Scientist: How does a nanobody grip a surface where greasy helical side chains lie among lysines, an arginine and small polar groups? That is the problem posed by this site on HPr, the phosphocarrier protein of the phosphotransferase system, from Eubacteriales.

The target is: MERKVTIVNASGLHARPAGMFVKKASEFKSSVEIEFNGKKINAKSIMGVMSLGLAKGNEIKIIANGEDAQSALDALVALVESGFGE

The starting nanobody is: QVQLQESGGGLVQAGGSLRLSCAASGNTSGIFEMGWYRQAPGKEREFVASILYFGSTSYADSVKGRFTISRDNAKNTVYLQMNSLKPEDTAVYYCAVGRFSPRDPDELFTYWGQGTQVTVSS

Colleague: Structures and binding changes here all come from computation, with nothing measured at the bench. Numbering runs sequentially along each chain, without an antibody scheme. Initially, binder Glu33 hydrogen-bonds to target Ser45 and the backbone of Ile46 and Met47. Binder Phe32, Phe100 and Leu108 lie against target Ile46, while Asp104 and Asp106 pair with the target's Arg16 and Lys23, respectively.

Scientist: What does F32Y/F100R do in the first round?

Colleague: Predicted binding is about unchanged, so the start remains our working design. Binder Tyr32 rests on target Ile46 as the phenylalanine did. Arg100 only grazes the target's Val22 and Lys23, whereas Phe100 lay against Gly19, Lys23 and Ile46. The nanobody shifts, trading contacts elsewhere, so gains and losses may cancel.

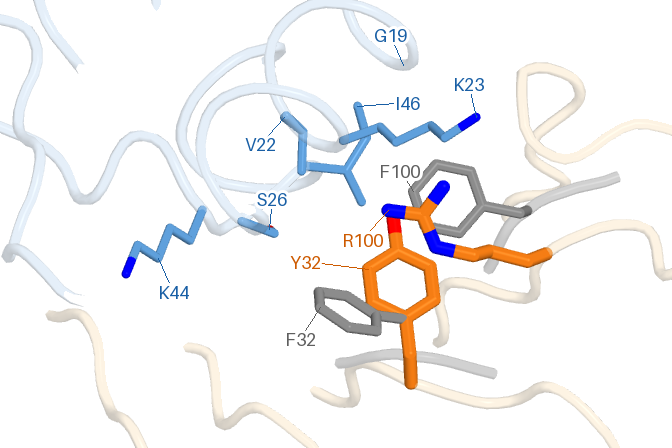
F32Y/F100R near target Val22, Lys23 and Ile46, with old side chains gray, new ones orange and target residues blue. Here and below, any dashes link polar atoms that lie close in one sampled model; only those that persist from model to model count as bonds in the text.

Scientist: And R103V, in CDR3?

Colleague: The calculation is indifferent, and we keep the arginine. Neither side chain makes lasting contact with the target.

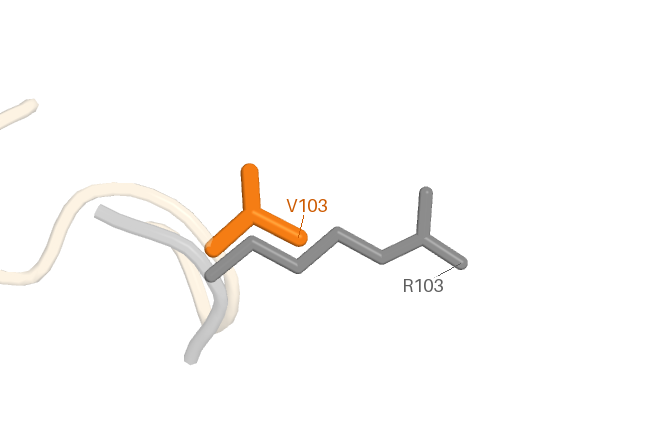
R103V, with no target residue close enough to be drawn.

Scientist: What about G98V, in the same loop?

Colleague: It is predicted to strengthen binding and joins the working design. Binder Gly98 hardly reached target Ile46 and Met47, while valine packs against both, plausibly filling a hydrophobic gap. In the framework, Tyr37 gains a hydrogen bond to the target's Met47 backbone and Phe47 settles against its Met47 and Gly48, though binder Leu108 and Thr110 lose some packing.

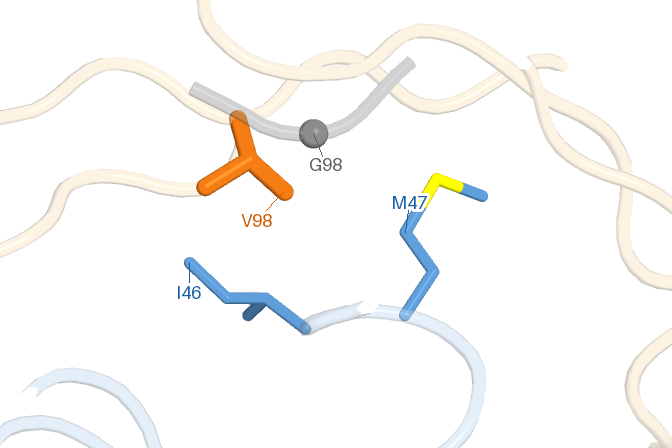
G98V beside target Ile46 and Met47.

Scientist: How does E33Y/F100M fare?

Colleague: It is a large predicted loss, and we discard it. No reliable bound arrangement emerges. The pair removes binder Glu33's hydrogen-bonding carboxylate and the Phe100 ring that covered target Lys23 and Ile46, and either could matter.

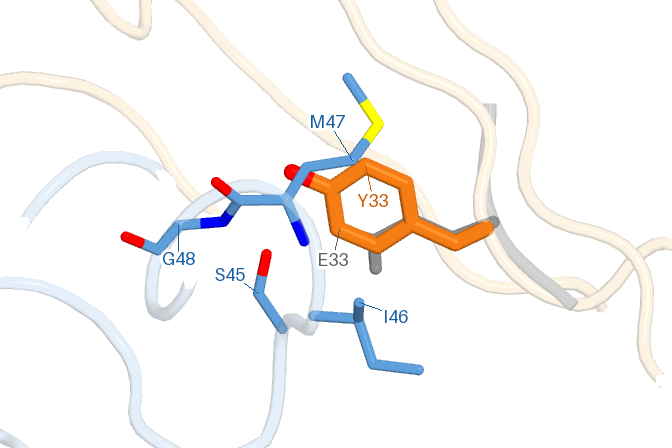
E33Y laid onto the earlier design's pose, near target Ser45, Ile46 and Met47.

Scientist: Suppose the only mutation is F100D?

Colleague: That is predicted to weaken binding, so Phe100 stays. The aspartate forms a salt bridge with target Lys23, but binder Asp106 loses its own bridge to that lysine, and the ring's packing on target Ile46 disappears. The design seems to give up nonpolar contact just to move a charge pair.

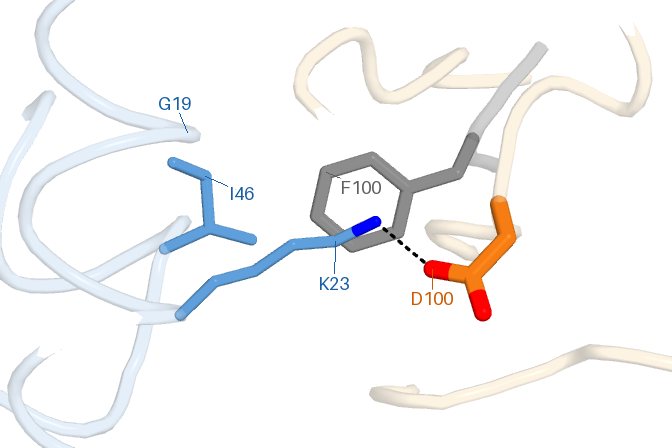
F100D near target Gly19, Lys23 and Ile46.

Scientist: What happens with G35A/S58Y?

Colleague: The calculation strongly disfavors it, and it is dropped. Binder Ala35, like the glycine, only brushes target Met47. Tyr58 leans on target Asn42 where serine made a hydrogen bond. The nanobody shifts, losing the framework contacts gained with Val98, although its Trp112 now reaches target Met47. Added bulk may displace it, but we can't tell which mutation is responsible.

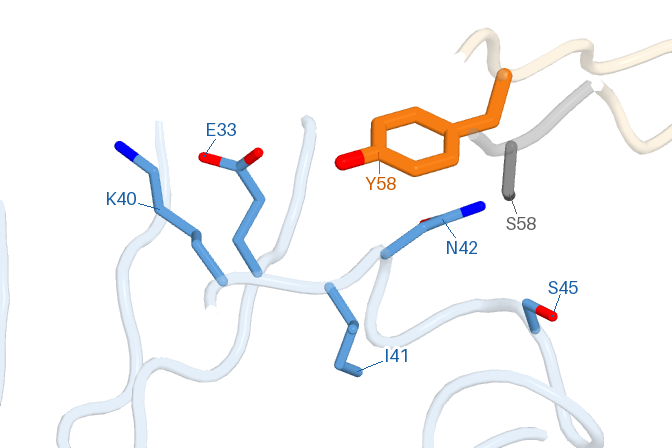
S58Y near target Lys40, Asn42 and Ser45.

Scientist: And S50K/L108E?

Colleague: It is predicted to impair binding severely, so neither is kept. The model finds no dependable placement. Binder Ser50 hydrogen-bonded to target Ser45 and touched Met47, while binder Leu108 lay on target Ala15 and Ile46. Both mutations put charge beside nonpolar surface, where shedding water would probably be costly.

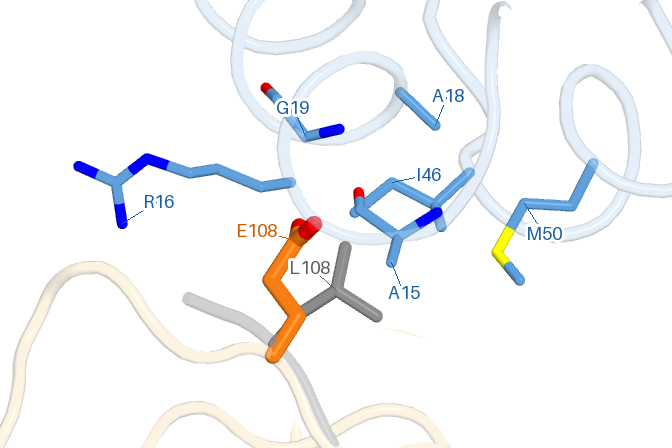
L108E laid onto the earlier design's pose, near target Ala15, Ile46 and Met50.

Scientist: What comes of F32Y/L52R?

Colleague: This is a predicted gain, and both enter the working design. Binder Tyr32 keeps the ring's packing on target Val22 and Ile46 and adds hydrogen bonds to Ser26 and the Lys44 backbone. Binder Arg52 lies along target Lys44 and Ser45, where leucine scarcely reached Lys44. Binder Ser58 loses its bond to target Asn42.

Scientist: Didn't that tyrosine appear earlier?

Colleague: Yes, with Arg100 and before Val98, in a shifted pose without these hydrogen bonds. Its value may depend on its surroundings, and here we can't separate it from Arg52.

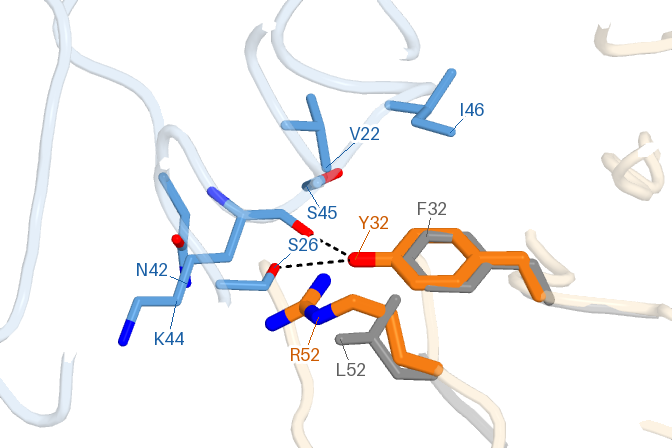
F32Y/L52R beside target Val22, Ser26, Lys44, Ser45 and Ile46.

Scientist: Where does E33Q/G35I take us?

Colleague: To a steep predicted loss, so we stay put. No credible complex forms in the model. Glutamine resembles binder Glu33 in shape but lacks its charge and may accept hydrogen bonds less well. Isoleucine also adds bulk near target Met47, so the cause is ambiguous.

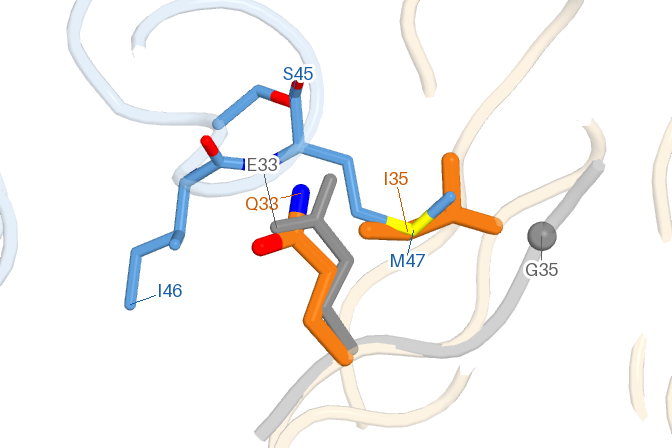
E33Q/G35I laid onto the earlier design's pose, near target Ser45, Ile46 and Met47.

Scientist: What about D104T?

Colleague: Predicted binding holds level, and the working design stands. Binder Asp104's salt bridge to target Arg16 vanishes, and threonine makes no steady contact. That bridge apparently adds little, perhaps because water competes for both charges.

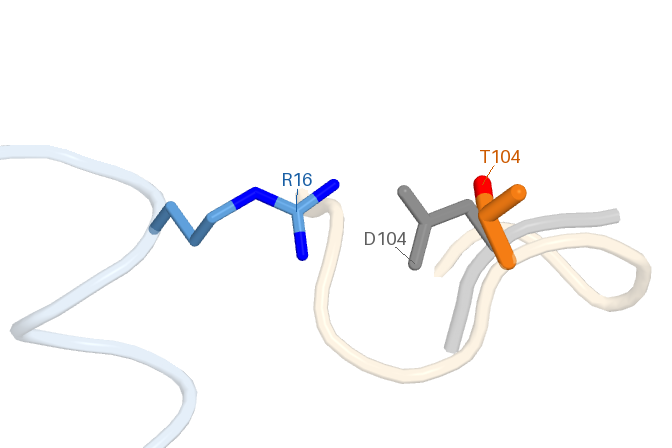
D104T near target Arg16.

Scientist: How is E33V/D106E received?

Colleague: It is heavily disfavored by the calculation and set aside. There is no trustworthy pose to inspect. Valine's side chain cannot make binder Glu33's hydrogen bonds. Glu106 keeps the charge but lengthens a side chain that sat against target Arg16, Met20 and Lys23, and its share of the loss is unknown.

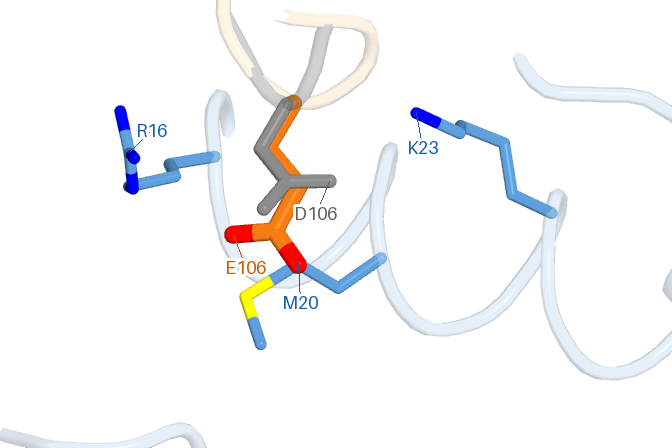
D106E laid onto the earlier design's pose, near target Arg16, Met20 and Lys23.

Scientist: And Y32L by itself?

Colleague: It is predicted to impair binding, so we retain tyrosine. Binder Leu32 still touches target Ile46 but loses Val22 and the hydrogen bonds to Ser26 and Lys44. Binder Phe100 also comes off the target, despite small gains elsewhere. This suggests that the ring and hydroxyl offer more than hydrophobicity alone.

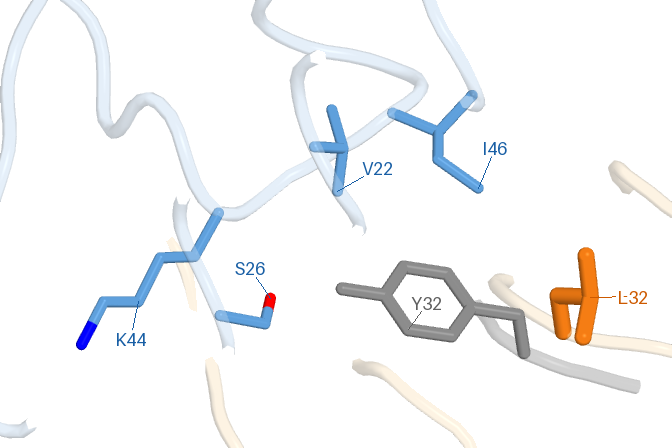
Y32L near target Val22, Ser26, Lys44 and Ile46.

Scientist: What does D104L/E107S do?

Colleague: The prediction barely moves, and neither is adopted. Binder Asp104's bridge and Glu107's glancing contact with target Arg16 both go, while binder Leu108 picks up target Gly19. Those acids look dispensable.

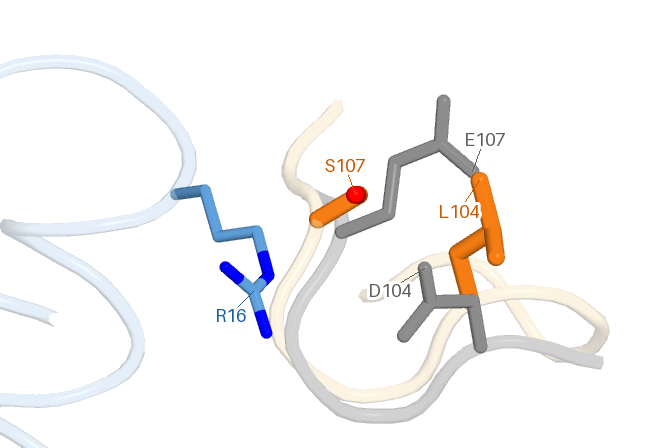
D104L/E107S near target Arg16.

Scientist: How about Y32G/S50L?

Colleague: It is predicted to weaken binding sharply, and we leave it behind. The model cannot place the nanobody with confidence. Glycine removes binder Tyr32's ring and hydroxyl, while leucine may crowd target Met47 where binder Ser50 fitted. Their effects can't be separated.

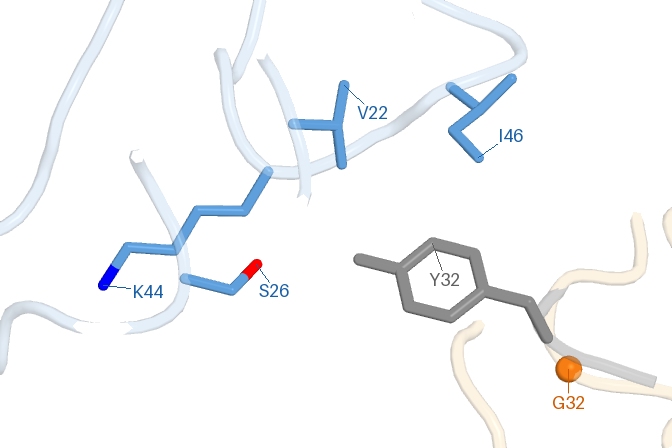
Y32G laid onto the earlier design's pose, near target Val22, Ser26, Lys44 and Ile46.

Scientist: And the conservative mutation D104E?

Colleague: It is neutral in the calculation, so aspartate stays. The longer acid merely skims target Arg16, and again losing the salt bridge has no evident cost.

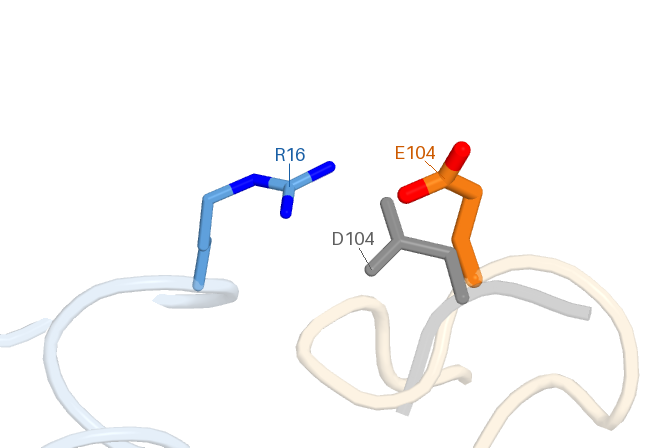
D104E near target Arg16.

Scientist: What about a ring there, D104Y?

Colleague: There is no appreciable predicted change, and it isn't carried forward. Tyrosine finds no stable partner in place of target Arg16. Binder Tyr32 also loses its hydrogen bond to target Ser26, so that particular bond may not be essential.

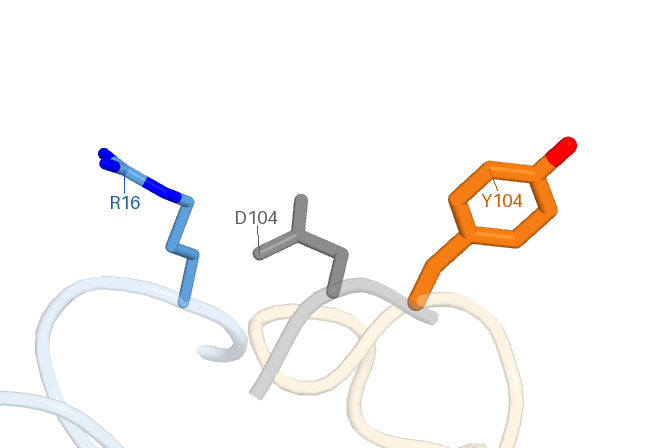
D104Y near target Arg16.

Scientist: What does E33T do alone?

Colleague: It brings a large predicted loss, so Glu33 remains. No convincing pose survives, and this time a single mutation is responsible. Backbone NH groups at the start of a helix often need an acceptor, and binder Glu33 probably supplies one at target Ile46 and Met47 while also bonding to Ser45. Threonine is likely too short, and like every other replacement here, it is uncharged.

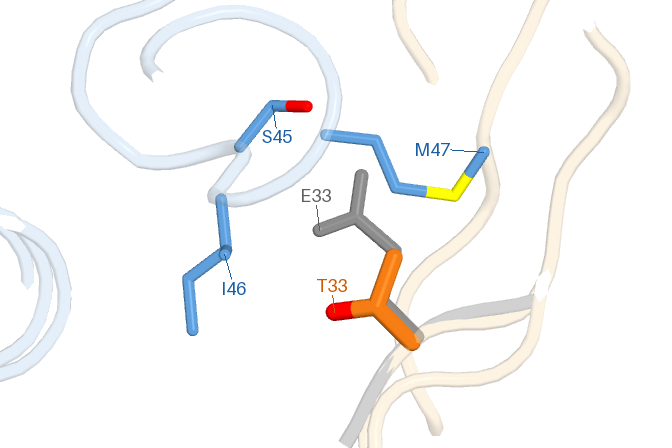
E33T laid onto the earlier design's pose, near target Ser45, Ile46 and Met47.

Scientist: How does D104E/L108F compare?

Colleague: It is predicted to improve binding and becomes the working design. Binder Phe108 keeps leucine's contacts with target Ala15 and Ile46 and spreads onto Ala18, Gly19 and Met50, while binder Ala96 packs against target Met47. Glu104 has no lasting contact and was neutral alone, so the gain probably comes from the ring covering a shallow nonpolar patch.

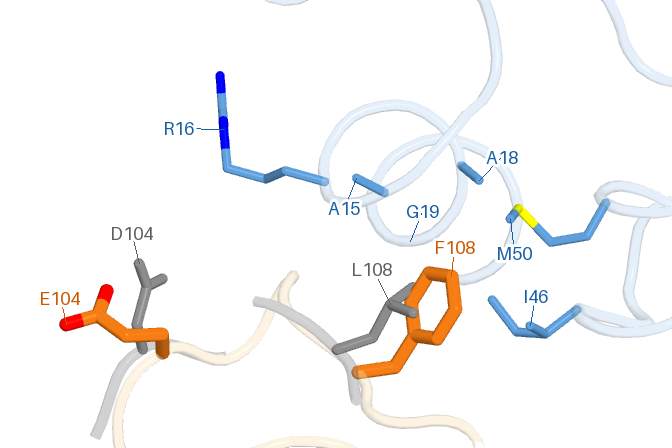
D104E/L108F near target Ala15, Arg16, Ala18, Gly19, Ile46 and Met50.

Scientist: And E33T/S58L on that background?

Colleague: The calculation disfavors it by a wide margin, and the working design is unchanged. The bound arrangement becomes unreliable. Leucine cannot make binder Ser58's hydrogen bond to target Asn42, but E33T alone did similar damage earlier, so we learn little about position 58.

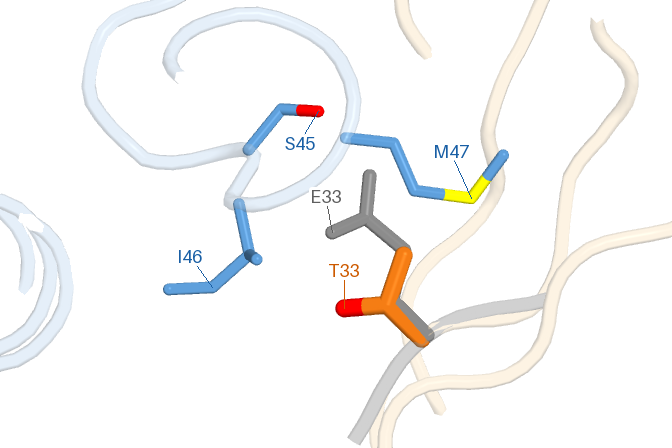
E33T laid onto the earlier design's pose, beside target Ser45, Ile46 and Met47.

Scientist: Which design comes out best overall?

Colleague: The one carrying F32Y/L52R/G98V/D104E/L108F. It has a confidently modelled interface and is predicted to bind far better than the start.

Its sequence is: QVQLQESGGGLVQAGGSLRLSCAASGNTSGIYEMGWYRQAPGKEREFVASIRYFGSTSYADSVKGRFTISRDNAKNTVYLQMNSLKPEDTAVYYCAVVRFSPREPDEFFTYWGQGTQVTVSS

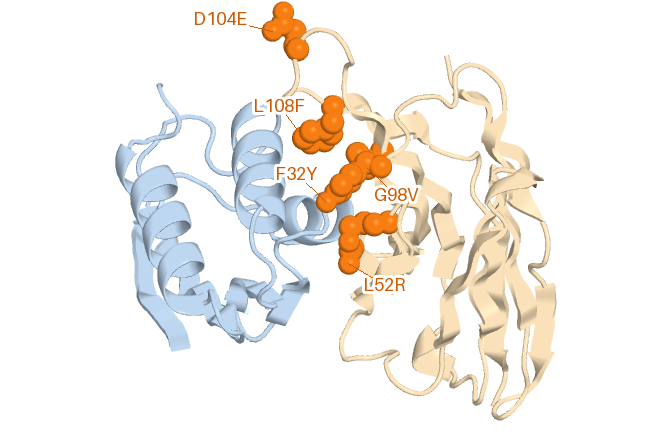
The whole final complex, with the target pale blue, the binder pale orange and side chains that differ from the start as orange spheres.

Scientist: So what does this target want from a binder?

Colleague: The predictions favor a hydrogen-bonding anchor surrounded by close nonpolar packing. The anchor is binder Glu33, meeting target Ser45 and the Ile46 and Met47 backbone. Around target Ile46, they favor valine at binder position 98, phenylalanine at 100 and 108, and tyrosine at 32, which also reaches polar partners. Binder Tyr37, Phe47, Ser50 and Ala96 enclose target Met47. Binder Arg52 lies along target Lys44 and Ser45, though its separate value is unknown.

The predictions argue against replacing binder Glu33, shrinking Tyr32 or putting aspartate at 100. Bulk at 35, 50 or 58 and charge at 108 are also suspect, but appear only in paired mutations. Binder positions 103 and 104 seem tolerant, and pairing 104 with target Arg16 brings no evident benefit. The predicted gains come instead from fitting the surface around the target's Ile46 and Met47 more closely.